Engineer: The target is a bacterial transcriptional regulator: EDQHELALARAPQRASVPLEMIRAQKTSAAAFTLACSVSGLEDKEIYLALGIDAGYFSNIKKGKATLQADLLAQFCEVVGNTIYPEWTAFQVG

The starting antibody Fv, numbered sequentially along its heavy chain (HC) and light chain (LC), is: VH: QVQLQETGGGLVQPGASMKLSCKASGFTIKSYTIYWVRQRPGQGLEWVAWISRLGGPTDYNDKVKGRATITRDTSSNTAYLQMSSLTSEDTAVYYCARRDNSRFYWGQGTTVTVSS VL: DIVLTQTPLTLPVSPGQRATISCRASQSVKDEGLNKLQWYQQKPGQPPKLLVYWGSYLESGVPARFSGSGSGTDFTLTIHPVEPEDFATYFCQQSLNYSLTFGGGTKLEIK

Computed backbone of the complex, before any changes:
């Protein structure tokens, strides 16, 4: 079981995603994109729920911007998984 | 443990309405997109309606659009499907399913029979 | 709508043999590197049971004799060796978007 999502984000439910899939992401943009794809939500649903601009959302996926840290909890709630913070935790451990 | 329990099926007359319930336990229903999926006798599965985990959006299969409504009540942890103007083509087992990303968790189903 | 075409419709096999079931999608079901394609087993009077998600990932508790492969538009479920409890109907399902579609099913029958 992956214990990291409990320390980094509050529910909703942790997605059942193999840890190796998360660890395989090479960049923060890839981890962010994986979290979005795993959610099954369309991009518009995500950025509207986050209250962020479509251009900023697109730039995060392209690696031209980074998700503001203060949005992390809301992002995990919107996408329904903790892939992104789990990936960042693996980078520092 | 995650469970979904559908109720409200049974024998109904053509032209009547029905309301199916999907009681969730082991998880908070509003945290997930909920589907109703049906299976006609001897046939495959067909999505009927979904309600987004994001609180607003719903949509319906074209075969039921205009006569179906999916709702949920977070206080009772229950999702509902209401359908009107039922025909024999609506005879099916109706499943409630929780979408967890691409992984779906299914209830046991409730059978609706529309007979003349 | 994304049409999923399964072959064969009926697959007679003996226990101990290999069963191979194909699912072809009318367009790619791959999104950002993930194949949004699932396989289910269904026995009479029961709900679908998830076997494989994202084309090739085995659901927890599913025996290793089940495996999924393929990408994009062409997917395969393999059962090897077939056990007596595996005689059932198998469906593929795509989840690329909200408008889910399912294959017509393949009935695995005892030869």
């Amino acid at each position: 079981e992956d214990q990291h999502e409990l320390a980094l984000a509050r529910a909703p439910q942790r997605a059942s995603v193999p840890l190796e899939m998360i660890r395989a992401q090479k960049t923060s943009a890839a981890a962010f994109t994986l979290a979005c794809s795993v959610s099954g939500l369309e991009d518009k649903e995500i950025y509207l729920a986050l209250g962020i601009d479509a251009g900023y959302f697109s730039n995060i996926k392209k690696g031209k911007a980074t998700l503001q840290a203060d949005l992390l909890a809301q992002f995990c709630e919107v996408v329904g998984n903790t892939i992104y913070p789990e990936w960042t935790a693996f980078q520092v451990g | 443990q995650v469970q979904l329990q559908e109720t409200g099926g049974g024998l109904v007359q053509p032209g009547a309405s029905m309301k199916l319930s999907c009681k969730a336990s082991g998880f908070t229903i509003k945290s997930y997109t909920i589907y109703w999926v049906r299976q006609r006798p001897g046939q495959g599965l067909e999505w009927v309606a979904w309600i987004s985990r994001l609180g607003g959006p719903t949509d319906y299969n074209d075969k039921v659009k205009g006569r179906a409504t999916i709702t949920r009540d977070t206080s009772s942890n229950t999702a509902y499907l209401q359908m009107s103007s039922l025909t024999s083509e609506d005879t099916a087992v109706y499943y409630c399913a929780r979408r967890d990303n691409s992984r779906f968790y299914w209830g046991q189903g409730t059978t609706v029979t529309v007979s003349s | 709508d994304i049409v999923l075409t399964q072959t064969p419709l009926t697959l007679p096999v003996s226990p101990g043999q290999r069963a191979t079931i194909s699912c072809r999608a009318s367009q790619s079901v791959k999104d950002e590197g993930l194949n949004k394609l699932q396989w289910y087993q269904q026995k009479p009077g029961q709900p679908p049971k998830l076997l494989v998600y994202w084309g090739s990932y085995l659901e927890s508790g599913v025996p290793a004799r089940f495996s999924g492969s393929g990408s994009g538009t062409d997917f395969t479920l393999t059962i090897h060796p077939v056990e007596p409890e595996d005689f059932a109907t198998y469906f593929c399902q795509q989840s690329l978007n909200y408008s889910l579609t399912f294959g017509g099913g393949t009935k695995l029958e005892i030869k």

Analyst: All structures and binding effects here are computed predictions, not laboratory measurements.

Engineer: HC Leu54, in CDR-H2, rests against target Leu41 and Glu45. Is Leu54Ala predicted to improve binding, or is it a liability?

Analyst: A predicted liability. Alanine keeps Leu41 but loses Glu45, probably because it is too short to cover both.

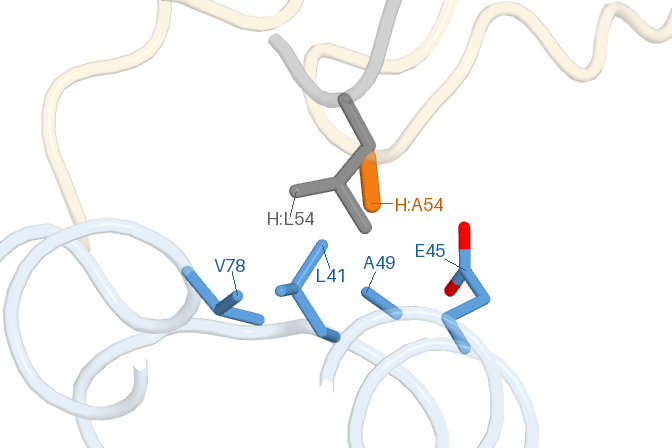
HC Leu54Ala near target Leu41 and Glu45, with the old side chain gray, the new one orange and target residues blue. Dashes in these pictures mark polar contacts in a single prediction; the discussion ignores those that don't recur across predictions.

Engineer: HC Gly55 has no stable target contact. True or false: Gly55Phe boosts predicted affinity.

Analyst: False; it stays about level. The ring meets target Ala49, but HC Arg103 loses its packing against target Ser16, perhaps offsetting that.

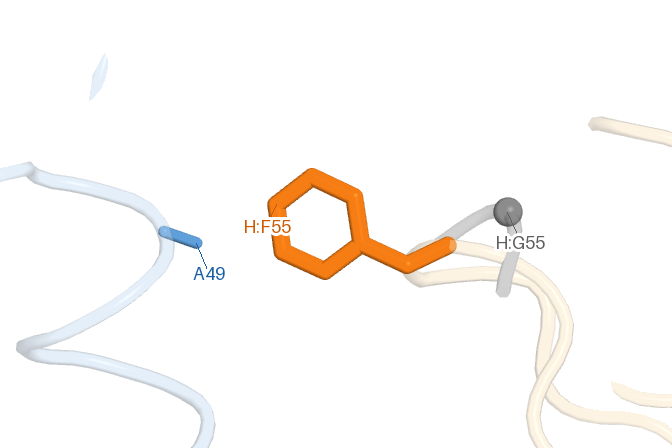
HC Gly55Phe with target Ala49.

Engineer: HC Arg53 hydrogen-bonds to the backbone of target Glu77 and Val78, while HC Asp100 grazes target Arg14 and Ser16. With Arg53Tyr/Asp100Ser, does the modelled binder hold more firmly?

Analyst: No, less firmly. The binder shifts, Tyr53 moves onto target Leu41, Glu45 and Ala49, and Ser100 makes no lasting contact. Losing arginine's backbone bonds may hurt, but the mutations can't be separated.

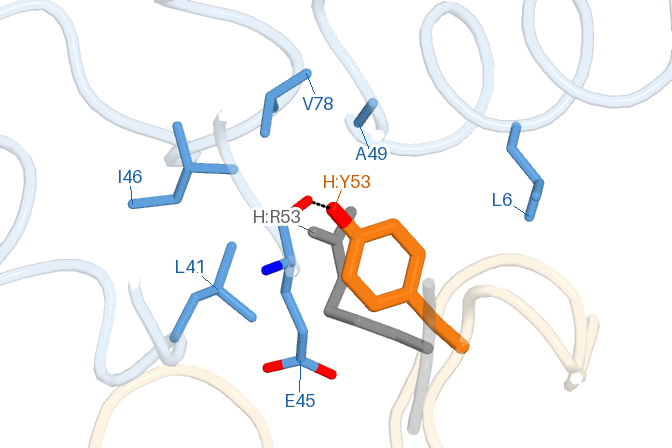
HC Arg53Tyr near target Leu41, Glu45, Ala49 and Val78, with the old binder overlaid on the new pose.

Engineer: LC Glu32, in CDR-L1, lies against target Thr33 and Ser37. Is Glu32His predicted to bind more tightly or more loosely than the current lead?

Analyst: More loosely. Histidine touches only Thr33. The reduced contact with this helix, or the lost negative charge, could be responsible.

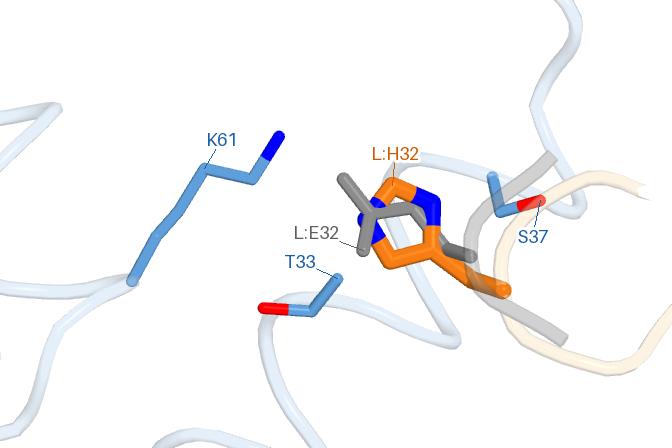
LC Glu32His with target Thr33, Ser37 and Lys61.

Engineer: HC Tyr32, in CDR-H1, only brushes target Gln13. Does Tyr32Thr help or hurt predicted binding?

Analyst: It hurts badly. Threonine has no stable target contact, but losing so faint a touch hardly explains the drop.

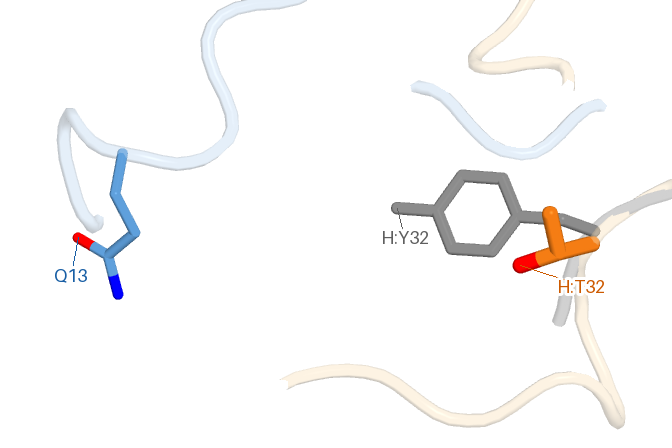
HC Tyr32Thr with target Gln13.

Engineer: True or false: a larger ring at that same position, HC Tyr32Trp, raises predicted affinity.

Analyst: False; it falls sharply. Tryptophan contacts target Gln13 and Arg14, but the pose moves, costing HC Leu54 and Arg103 some packing. Since smaller and larger replacements both fare poorly, tyrosine may be the right size to support the binding loops.

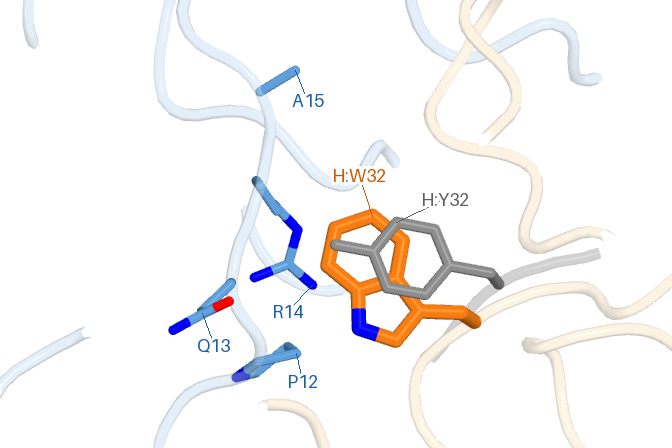
HC Tyr32Trp with target Pro12, Gln13, Arg14 and Ala15.

Engineer: HC Pro57 makes no steady contact, while HC Arg103 packs against and hydrogen-bonds to target Ser16. Does Pro57Arg/Arg103Val give a firmer modelled grip?

Analyst: Yes, firmer, and this candidate becomes the current lead. Arg57 forms a salt bridge with target Glu45, while Val103 lets go of Ser16. Pairing opposite charges is a plausible reason, though neither mutation appears alone.

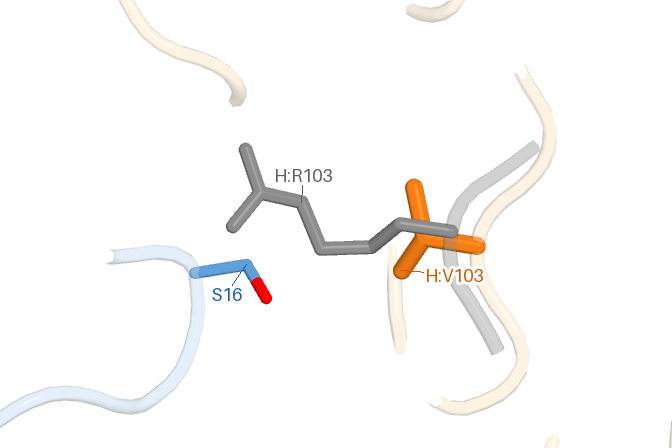
HC Arg103Val with target Ser16.

Engineer: LC Gly33 has no consistent target contact. Is Gly33Val predicted to bind more tightly or more loosely than the current lead?

Analyst: More tightly, so it carries forward. Valine settles against target Thr33, Leu34 and Ser37. Covering that helix face with a nonpolar side chain probably outweighs the Ser37 contacts that LC Asp31 and Glu32 give up.

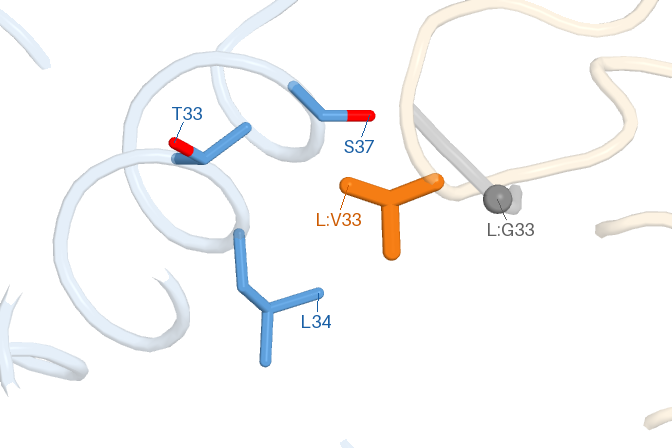
LC Gly33Val with target Thr33, Leu34 and Ser37.

Engineer: HC Lys30 doesn't engage the target. Is Lys30Ser a predicted improvement or a liability?

Analyst: Neither; it's neutral, and the current lead stands. Serine makes no contact either, so this charge appears dispensable.

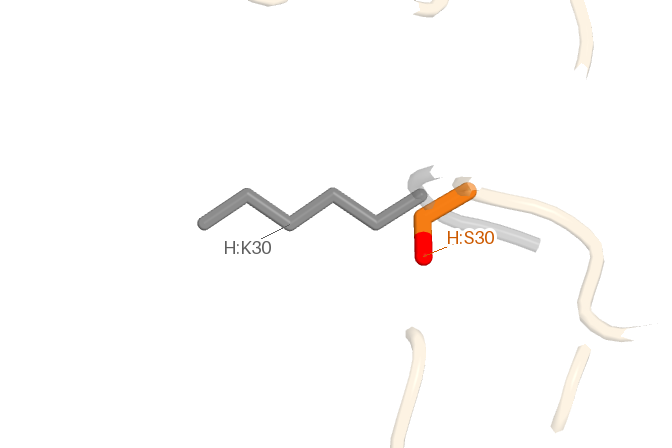
HC Lys30Ser, with no target residue close enough to draw.

Engineer: LC Tyr57, in CDR-L2, lies against target Pro18 and Met21. True or false: Tyr57Leu increases predicted affinity.

Analyst: False; it barely changes, so the mutation isn't kept. Leucine retains Pro18 and loses Met21, while HC Asn101 gains a hydrogen bond to target Gly80's backbone. The ring seems unnecessary here.

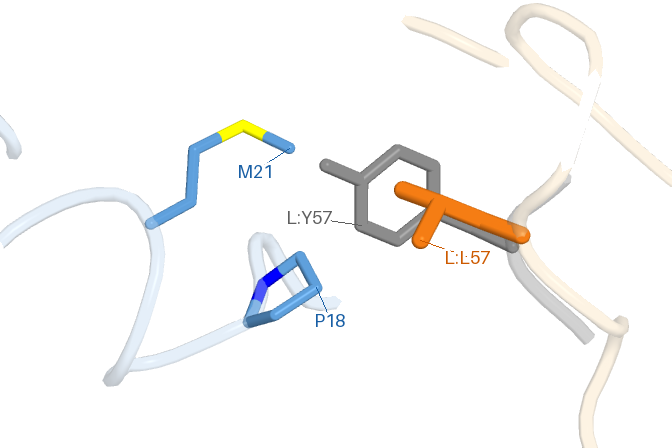
LC Tyr57Leu with target Pro18 and Met21.

Engineer: LC Gly55 has no regular contact with the target. With Gly55Ala, is the binder expected to hold more firmly?

Analyst: No, about as firmly as before, and glycine stays. The added methyl finds no target partner, and HC Asp100 loses its packing against target Arg14 at no evident cost.

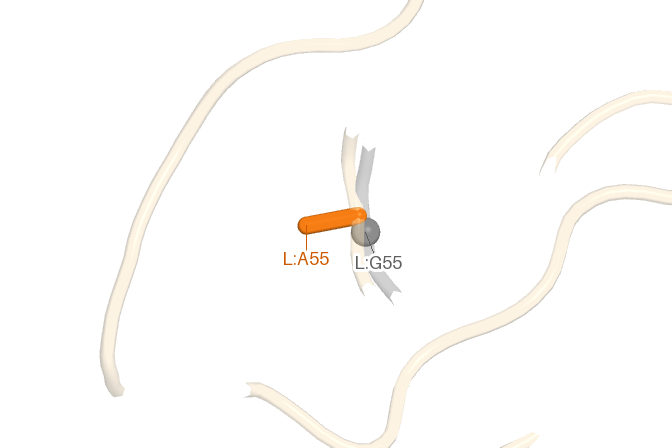
LC Gly55Ala, with no target residue close enough to draw.

Engineer: In CDR-H3, HC Asn101 contacts target Val38, and HC Ser102 skims target Ser37, Val38 and Gly40. Is Asn101His/Ser102Gly tighter or looser in the prediction?

Analyst: Neither, so the current lead is unchanged. His101 packs against target Arg14 and Val38 and hydrogen-bonds to Val38's backbone, while Gly102 only grazes Val38. Any benefit from histidine might be offset by a more flexible loop.

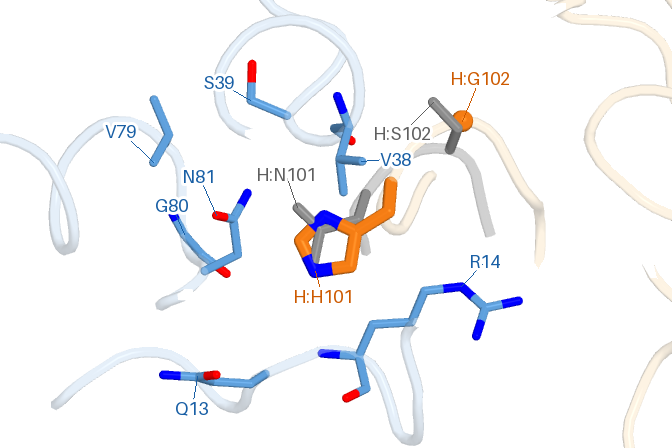
HC Asn101His/Ser102Gly near target Arg14, Val38, Ser39 and Gly80.

Engineer: LC Tyr53, in the framework, hydrogen-bonds to target Ser16's backbone. LC Tyr98, in CDR-L3, lies against target Glu42 and Glu45 and hydrogen-bonds to the latter. Does Tyr53Thr/Tyr98Leu improve predicted binding or weaken it?

Analyst: It weakens it. Thr53 loses contact, Leu98 just brushes target Gly40 and Glu45, and HC Arg57 loses a salt bridge to target Glu42. HC Asn101 gains contacts, apparently without compensating. Both tyrosine hydrogen bonds disappear together, so either could matter.

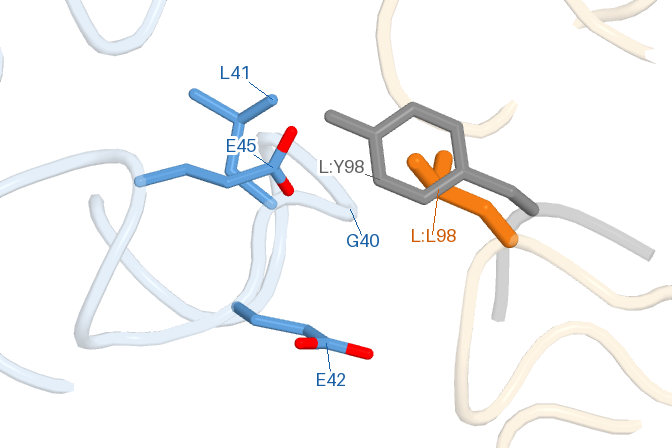
LC Tyr98Leu with target Gly40, Leu41, Glu42 and Glu45.

Engineer: LC Leu100, also in CDR-L3, has no stable target contact. True or false: Leu100Val boosts predicted affinity.

Analyst: True, and it joins the current lead. Valine doesn't engage the target either, so the effect looks indirect, perhaps through how the two chains sit together. HC Val2 now meets target Pro12, and HC Arg98 and Asn101 hydrogen-bond to the backbone of target Gln13 and Ala15, respectively. Some LC packing against target Met21 and Leu34 is lost.

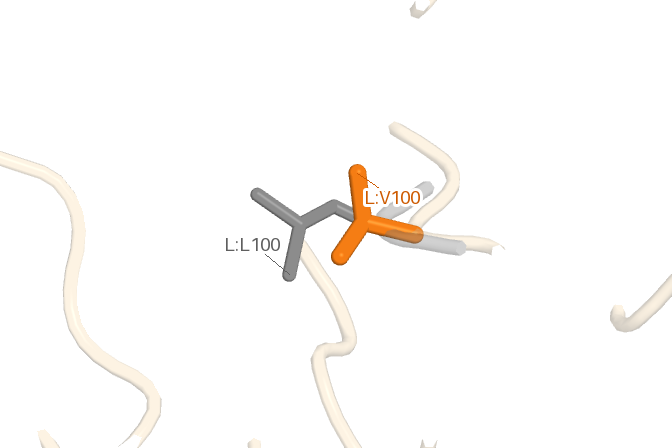
LC Leu100Val, with no target residue close enough to draw.

Engineer: HC Asn101 now has that bond to target Ala15 and still touches target Val38. Does Asn101Leu make the modelled hold firmer?

Analyst: No, less firm. Leucine contacts both residues, but its side chain can't hydrogen-bond, and HC Asp100 loses a salt bridge with target Arg14, although the lost LC packing returns. Given that histidine was tolerated alongside Gly102, this position probably prefers a polar group.

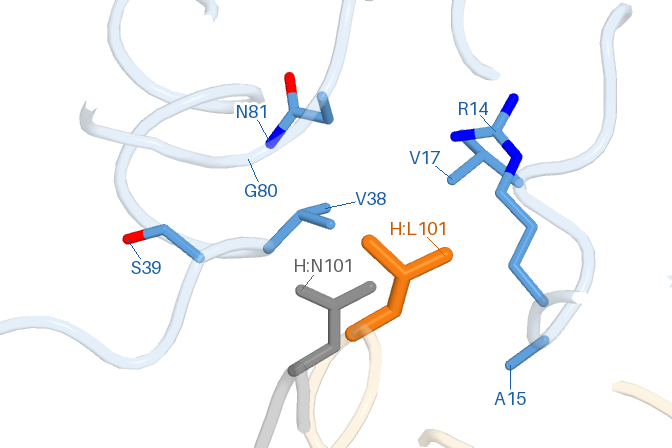
HC Asn101Leu near target Arg14, Ala15 and Val38.

Engineer: Which design comes out best?

Analyst: The one carrying HC Pro57Arg/Arg103Val and LC Gly33Val/Leu100Val, predicted to bind far better than the start, with a confidently modelled interface: VH: QVQLQETGGGLVQPGASMKLSCKASGFTIKSYTIYWVRQRPGQGLEWVAWISRLGGRTDYNDKVKGRATITRDTSSNTAYLQMSSLTSEDTAVYYCARRDNSVFYWGQGTTVTVSS VL: DIVLTQTPLTLPVSPGQRATISCRASQSVKDEVLNKLQWYQQKPGQPPKLLVYWGSYLESGVPARFSGSGSGTDFTLTIHPVEPEDFATYFCQQSLNYSVTFGGGTKLEIK

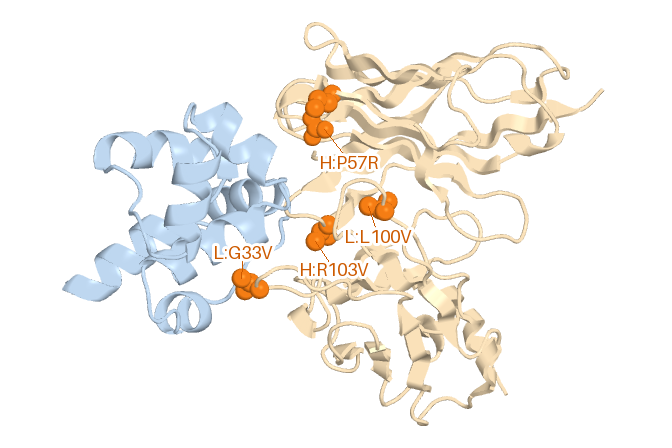
The final complex, with the target pale blue, the binder pale orange and side chains that differ from the start as orange spheres.

Engineer: What does this target want from a binder?

Analyst: The predictions favor matching three regions. On the helix carrying target Thr33, Leu34, Ser37 and Val38, they favor nonpolar cover from LC Val33, Leu34 and Trp54, with LC Asp31 and Lys36 hydrogen-bonding to Ser37. Nearby, LC Glu32 pairs with target Lys61.

At acidic target Glu42 and Glu45, they favor a positive charge and a hydrogen-bond donor, supplied by HC Arg57 and LC Tyr98. Alongside, HC Leu54 covers target Leu41, and HC Arg53 bonds to target Val78's backbone.

Along the target loop from Pro12 to Ser16, they favor polar partners: HC Arg98, HC Asn101 and LC Tyr53 for the backbone, and HC Asp100 for Arg14. Several of these roles rest on modelled contacts or paired mutations alone.

Away from direct contact, the predictions favor valine over leucine at LC 100. They argue against shortening HC Leu54, putting histidine at LC 32 or leucine at HC 101, removing LC Tyr53 and Tyr98 together, and above all resizing HC Tyr32, however little of the target it touches.